# Substitutions in a nanobody against a PIN domain protein

The target is a PIN domain-containing protein from the TACK group, possibly just one domain of it.

Target sequence: MPSQMKRRFVDSNIFIYILLKDPRYGTACLRMLERIEKGEDEGVTSTLVVSQVIAHLARRGKDEAIKLFIDYIQEAGIAVMETTFLDFVEAVAEMNRLNLSCSMWDDLVLACQMRRGKVQEIYTNDRDFEKIGWVKPIFP

Starting nanobody, the binder, numbered sequentially: QVQLVESGGGLVRTGGSLRLSCAASGSIIRNNRVKWYRQAPGLQREWIATIFQSGGVFYASSVEGRFTGSRENEETVYLYLNNLEPEDTAVYYCEVLRREAGRSYWGQGTQVTVSS

Structure prediction before any mutation:
Amino acid sequence: MPSQMKRRFVDSNIFIYILLKDPRYGTACLRMLERIEKGEDEGVTSTLVVSQVIAHLARRGKDEAIKLFIDYIQEAGIAVMETTFLDFVEAVAEMNRLNLSCSMWDDLVLACQMRRGKVQEIYTNDRDFEKIGWVKPIFP
Amino acid sequence: QVQLVESGGGLVRTGGSLRLSCAASGSIIRNNRVKWYRQAPGLQREWIATIFQSGGVFYASSVEGRFTGSRENEETVYLYLNNLEPEDTAVYYCEVLRREAGRSYWGQGTQVTVSS
């Protein structure tokens, strides 16, 4: 039996590429989620990611995709961390300490959640995570 | 032991329709999402649809608009294949993943053949 599964945080763009059927990344993202579904990885995401996905789909009028996304989150066995106010406080502090662009505030909140949850690896297509030293991005 | 059974395949002409079913005794269908795949000779298995416990269905682009998935009851789901084309010819499989066991369960498949 495997001794320990790797814990992988799942960023919003992974879900979005699948739900919008992106021809470049959709299949690779689906395979990442299949690893979590099969128990090869332990999947983690957060309420901030859920909000980001829903907002993205809502701006595009994709009501059916929103419903399917919620169904998936409820059924897939992905752990959903609550995003707290302190995660935002810590993210702003890290933004200043690392001298990073404020455009990365979302990434920094997720990275702080990952650190709090002791998750080092993130499934994402956002290369800005390479600038955050305690996070290892895994690209589709 | 969990056993999934696909049925409803057959020979149809281009433009025809079929209804596939995936059944298992007990709560396996009720408690899990069901995925449909197909495999044409010499090709890799292709995911085509996922039927969630809620009854929502997510389709692959290759079948969207032509295929419809639904839940019939606690032990059976359907996949309606409409406007069939020769490239839809394949063995169709259903899969249920039991996360607790870390295992996928598959049926033996049902053959769909679409003639011109």
């Amino acid at each position: 039996m495997p001794s320990q599964m790797k814990r992988r945080f799942v960023d919003s763009n992974i879900f979005i590429y699948i739900l919008l059927k992106d021809p470049r990344y959709g299949t690779a993202c689906l395979r990442m989620l299949e690893r979590i579904e099969k128990g090869e990885d332990e999947g983690v995401t957060s309420t901030l990611v859920v909000s980001q996905v829903i907002a993205h789909l809502a701006r595009r009028g994709k009501d059916e995709a929103i419903k399917l996304f919620i169904d998936y989150i409820q059924e897939a066995g992905i752990a959903v961390m609550e995003t707290t106010f302190l995660d935002f406080v810590e993210a702003v502090a890290e933004m200043n300490r690392l001298n990073l662009s404020c455009s990365m505030w979302d990434d920094l909140v997720l990275a702080c959640q990952m650190r709090r949850g002791k998750v080092q690896e993130i499934y994402t297509n956002d290369r800005d995570f390479e600038k955050i030293g305690w996070v290892k991005p895994i690209f589709p | 032991q969990v056993q999934l059974v696909e049925s409803g395949g057959g020979l149809v002409r281009t433009g025809g329709s079929l209804r596939l079913s995936c059944a298992a005794s007990g709560s396996i269908i009720r408690n899990n999402r069901v995925k449909w795949y197909r495999q044409a000779p010499g090709l890799q298995r292709e995911w085509i649809a996922t039927i969630f416990q809620s009854g929502g269905v997510f389709y692959a682009s290759s079948v969207e608009g032509r295929f419809t998935g639904s839940r019939e009851n606690e032990e059976t789901v359907y996949l309606y294949l409409n406007n069939l084309e020769p490239e839809d010819t394949a063995v169709y499989y259903c899969e249920v993943l039991r996360r607790e066991a870390g295992r996928s369960y598959w049926g033996q498949g049902t053959q769909v053949t679409v003639s011109s």

Every structure and binding effect described here is a computed prediction, not a measurement.

## Trial 1: F52W and R99Q

Are F52W and R99Q likely to reinforce the interaction of the reference, the best design so far? No, they likely undermine it severely.

The binder's Phe52, in CDR2, rests on a helical patch formed by the target's Leu68, Asp71, Tyr72 and Glu75. Arg99, in CDR3, touches target Gly77 and hydrogen-bonds to the Glu75 backbone. The variant cannot be placed reliably. Tryptophan may be too bulky, or glutamine too short.

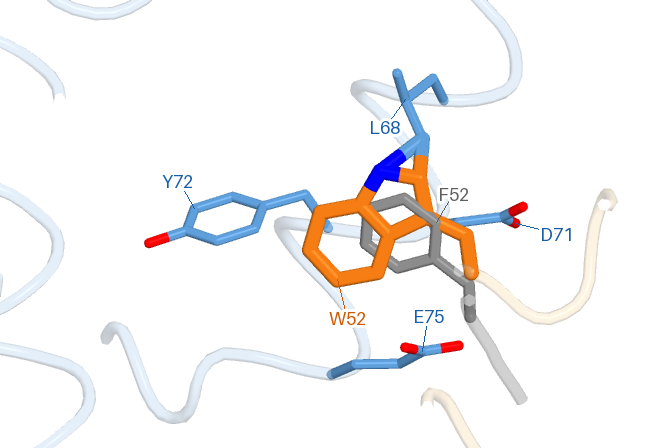
F52W beside target Leu68, Asp71, Tyr72 and Glu75, with the old side chain gray, the new one orange and target residues blue. These views use one predicted model apiece and draw its polar contacts as dashes; some don't hold up in repeat predictions, and the text doesn't count them.

## Trial 2: S54N and F58V

Which way do S54N and F58V move predicted binding? Steeply downward.

In the reference's CDR2, Ser54 hydrogen-bonds to target Asp71, and Phe58 covers target Ile18, Leu19, Lys21 and Leu68. No dependable complex emerges. Valine may fall short of that largely hydrophobic surface, though asparagine could also be responsible.

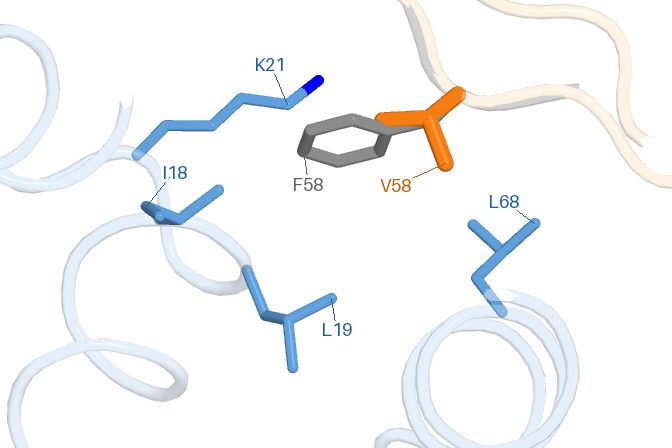
F58V, laid onto the reference pose, with target Ile18, Leu19, Lys21 and Leu68.

## Trial 3: Y59R

True or false: the Y59R variant is predicted to bind less tightly than the reference. False; the two are roughly equal, and the reference stays.

The binder's Tyr59, in CDR2, hydrogen-bonds through its backbone to Lys21 in a target loop. Arginine keeps this bond, which probably explains why the side chain matters little.

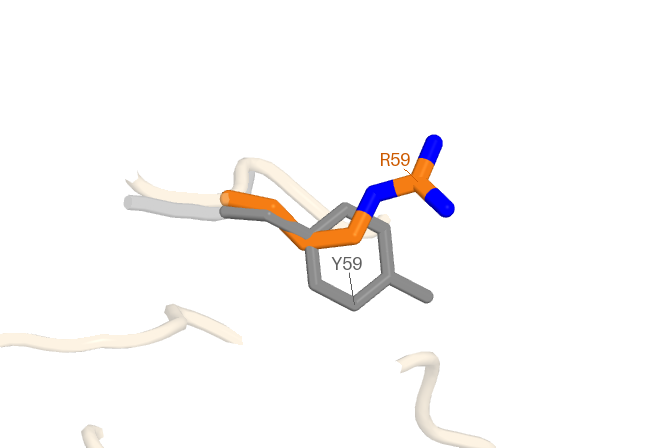
Y59R, with no target residue close enough to be drawn.

## Trial 4: F52Y and S54F

Should F52Y and S54F strengthen the interaction? No, it is expected to be much weaker.

The variant has no trustworthy pose. Tyrosine adds a hydroxyl to the ring lying against target Leu68 and Tyr72, while phenylalanine removes the hydroxyl that bonded to target Asp71. Either could crowd the helix.

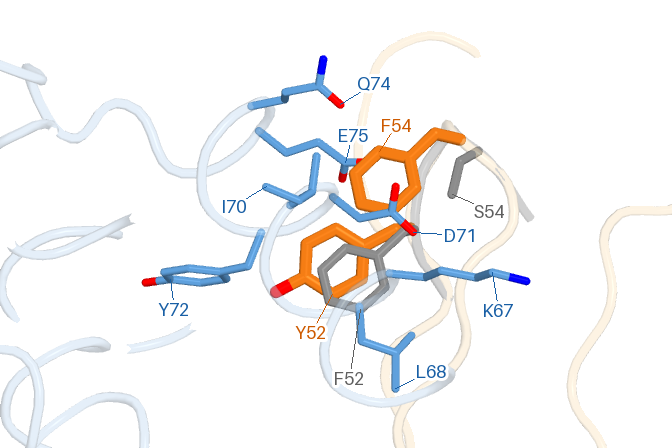
F52Y and S54F, laid onto the reference pose, near target Leu68, Asp71, Tyr72 and Glu75.

## Trial 5: Y59K and L97K

In which direction does modelled binding go with Y59K and L97K? Downward: it deteriorates.

Lys59 retains the backbone bond to target Lys21. In CDR3, Leu97 lay against target Glu37, whereas Lys97 hydrogen-bonds to that residue's backbone. Lost packing and a positive charge near target Lys38 are plausible costs, but neither substitution is tested alone.

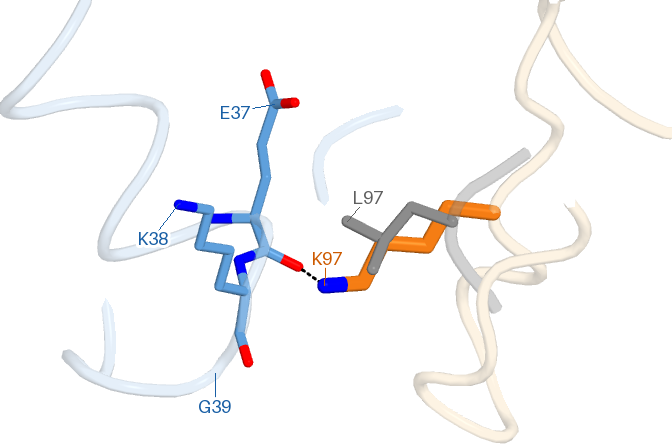
L97K with target Glu37, Lys38 and Gly39.

## Trial 6: F52Q and Q53R

Is it true that F52Q with Q53R loosens predicted binding? True, and by a wide margin.

Gln52 touches only target Glu75, giving up Leu68, Asp71 and Tyr72. Next door in CDR2, Arg53 preserves Gln53's backbone bond to Glu75 but not its packing. The binder's Phe58 also shifts from target Ile18 and Lys21 toward Tyr72. A polar side chain at 52 seems poorly suited to covering this patch.

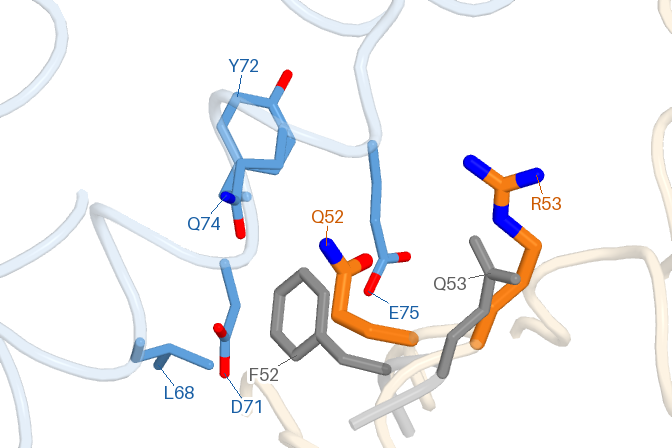
F52Q and Q53R with target Leu68, Asp71, Tyr72, Gln74 and Glu75.

## Trial 7: F52L and Y59L

Are F52L and Y59L likely to reinforce the interaction? No, they likely leave it as is, so neither is carried forward.

Leu52 reaches the same target residues as phenylalanine, and Leu59 keeps the backbone bond to target Lys21. Ser54 draws closer to the target helix, while Phe58 exchanges target Ile18 and Lys21 for Tyr72. Position 52 apparently needs hydrophobic bulk, but not necessarily a ring.

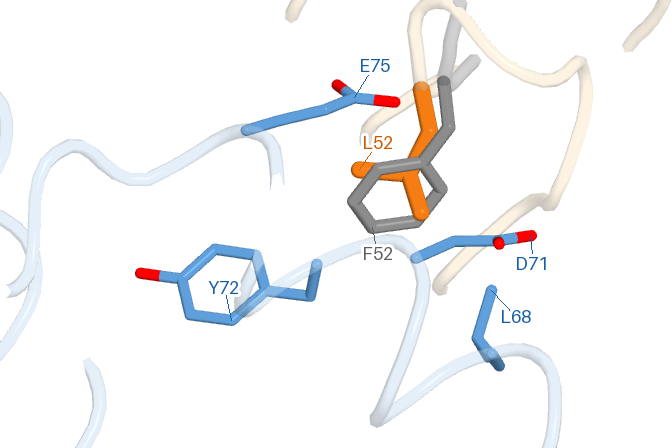
F52L with target Leu68, Asp71, Tyr72 and Glu75.

## Trial 8: S54Y and Y59P

Where do S54Y and Y59P send computed binding? Sharply downward.

The variant's placement is too uncertain to show contacts. Tyrosine may not fit where serine bonded to target Asp71. Proline restricts the backbone and lacks an amide hydrogen, so it could disturb the bond to target Lys21.

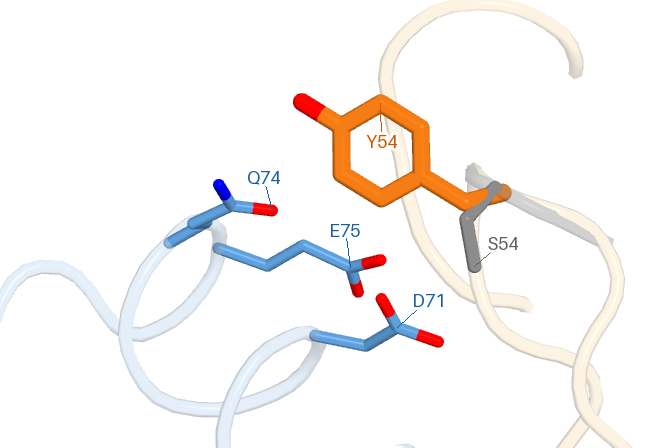
S54Y with target Asp71, Gln74 and Glu75.

## Trial 9: F52K

True or false: F52K is expected to bind less tightly than the reference. True, far less tightly.

This substitution alone leaves no credible pose. Target Asp71 and Glu75 might seem to invite a positive charge, but covering Leu68 and Tyr72 with a hydrophobic group appears to matter more.

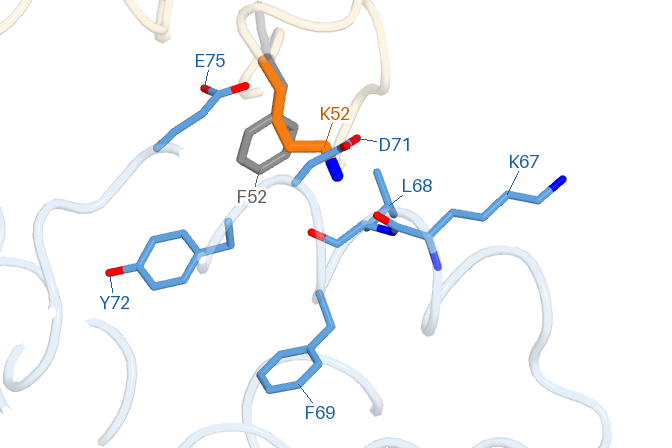
F52K, laid onto the reference pose, near target Leu68, Asp71, Tyr72 and Glu75.

## Trial 10: R33M

Is R33M likely to reinforce the interaction? Yes, it likely does, and this variant becomes the reference.

The binder's Arg33, in CDR1, lay against target Glu37, formed a salt bridge with it and hydrogen-bonded to the Glu75 backbone. Methionine gives up those polar bonds but still touches Glu37 and adds target Tyr72 and Ala76. Its flexible, nonpolar chain probably suits this spot between helices better than a charge that is costly to strip of water.

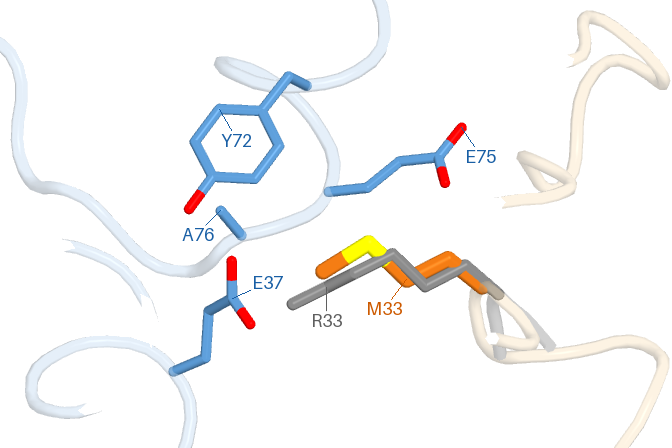
R33M with target Glu37, Tyr72, Glu75 and Ala76.

## Trial 11: F52L and Q53R

Which way do F52L and Q53R shift predicted binding? Neither way appreciably, so the reference stays.

Leu52 again preserves phenylalanine's contacts. Arg53 adds a salt bridge to target Glu75, which the binder's Met33 and Ser54 now also engage, but Phe58 loses target Ile18 and Lys21. The gains and losses may cancel.

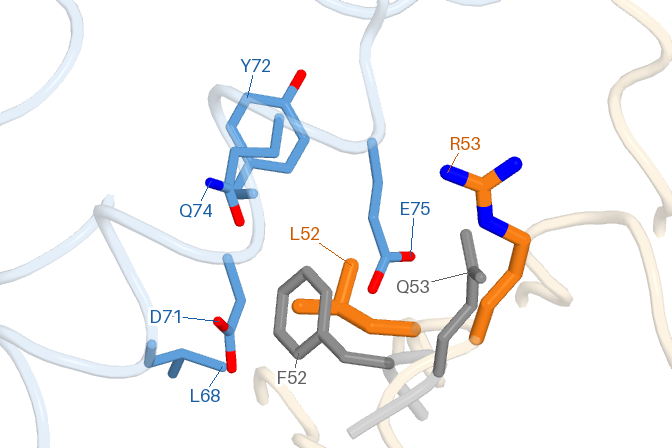
F52L and Q53R with target Leu68, Asp71, Tyr72, Gln74 and Glu75.

## Trial 12: F52L and L97F

Is it true that F52L with L97F weakens modelled binding? False; it binds more tightly, and both substitutions enter the reference.

Leu52 holds the same helical patch, and Phe97 lies against target Glu37 and Lys38, as Leu97 does in the preceding reference. Nearby, Met33 trades target Glu37 for Glu75, and Ser54 gains contact with Asp71 and Glu75. The ring at 97 may cover the nonpolar stems of its charged neighbors more fully, but the contacts do not settle which substitution helps.

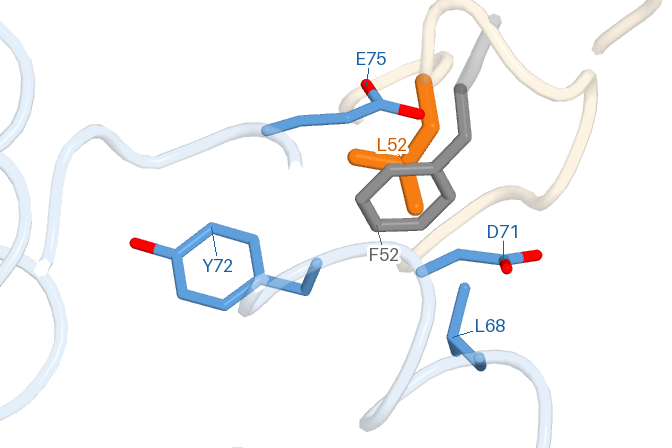
F52L with target Leu68, Asp71, Tyr72 and Glu75.

## Trial 13: L52A

Would L52A be expected to reinforce the interaction? No, it likely undermines it badly.

Alanine only grazes target Glu75 and leaves Leu68, Asp71 and Tyr72 behind. The binder's Ser54 and Tyr59 also lose hydrogen bonds, although its framework Tyr37 gains one to target Glu34. A methyl group seems too small to anchor CDR2.

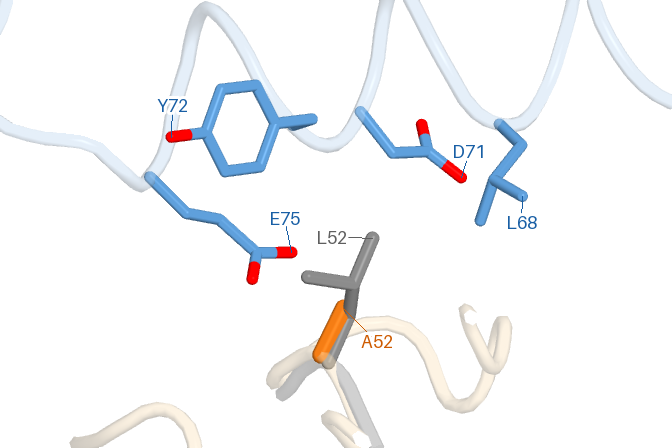
L52A with target Leu68, Asp71, Tyr72 and Glu75.

## Trial 14: Q53R

In what direction does Q53R alone move computed binding? There is no clear change, and the reference stands.

Arginine keeps glutamine's backbone bond and packing with target Glu75 and adds a salt bridge. The binder's Tyr37 also bonds to target Glu34. Such links may bring little net benefit where water competes for them.

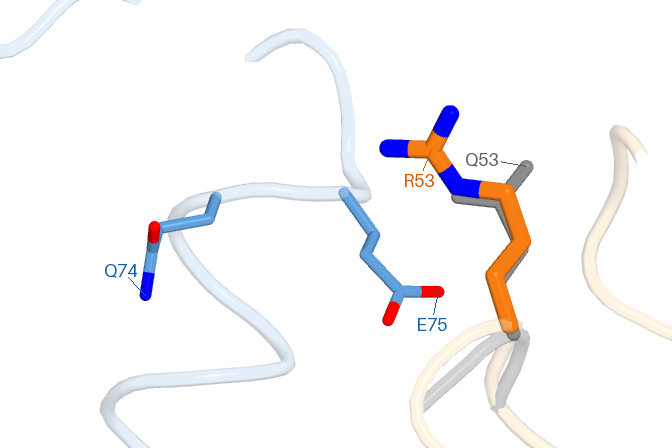
Q53R with target Gln74 and Glu75.

## Trial 15: Q53R and F58L

True or false: Q53R with F58L is predicted to bind less tightly than the reference. False; it binds more tightly, and both are kept.

Arg53 holds target Glu75 as glutamine did, here without a salt bridge. Leu58 retains target Leu68 and Tyr72 and exchanges Leu19 for Ile18. The binder's Met33, Lys35 and Tyr37 gain contacts with target Glu37 or Glu34, while Leu52 releases Glu75 and Tyr59 loses its backbone bond. Since Q53R alone changed little, F58L probably drives the gain, perhaps through a snugger fit, though it may depend on Arg53.

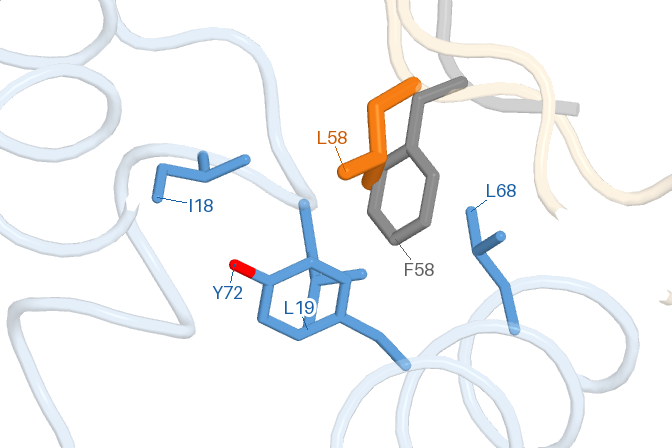
F58L with target Ile18, Leu19, Leu68 and Tyr72.

## The overall best design

The best design carries R33M, F52L, Q53R, F58L and L97F. It is predicted to bind far better than the starting nanobody, with a confidently modelled interface.

Final sequence: QVQLVESGGGLVRTGGSLRLSCAASGSIIRNNMVKWYRQAPGLQREWIATILRSGGVLYASSVEGRFTGSRENEETVYLYLNNLEPEDTAVYYCEVFRREAGRSYWGQGTQVTVSS

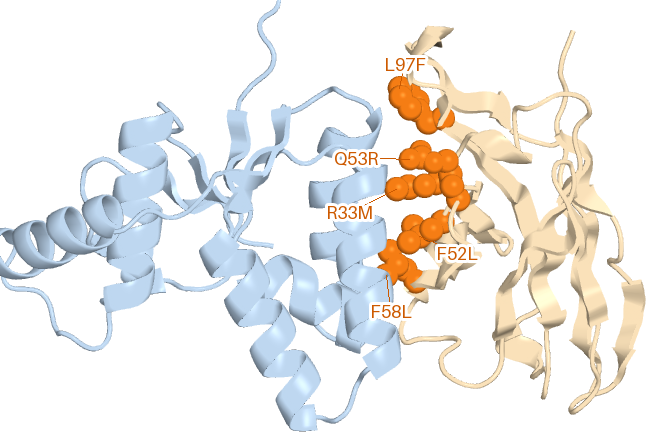
The final complex, with the target pale blue, the binder pale orange and side chains that differ from the start as orange spheres.

## What this target wants from a binder

The predictions favor hydrophobic side chains of moderate size around the target's Tyr72. Binder position 52 takes leucine or phenylalanine against target Leu68, Asp71 and Tyr72. Position 58 suits leucine against Ile18, Leu68 and Tyr72, and position 33 suits methionine against Glu37, Tyr72, Glu75 and Ala76. At 97, phenylalanine over target Glu37 and Lys38 belongs to a favored combination.

Polar contacts surround this core. Binder Ser54 hydrogen-bonds to target Asp71 and Glu75, while position 53 grips Glu75 with its backbone and accepts glutamine or arginine. Binder Lys35 forms salt bridges with target Glu34 and Glu37, as Glu95 does with Lys38, though these go untested. Position 59 tolerates arginine or leucine.

The predictions argue most clearly against lysine or alanine at 52. With less certainty, because they appear only in pairs, they also disfavor tryptophan, tyrosine or glutamine at 52, larger residues at 54, valine at 58, proline or lysine at 59, lysine at 97 and glutamine at 99. Although the target surface is rich in acidic residues, well-fitted nonpolar packing appears to earn more than added positive charge.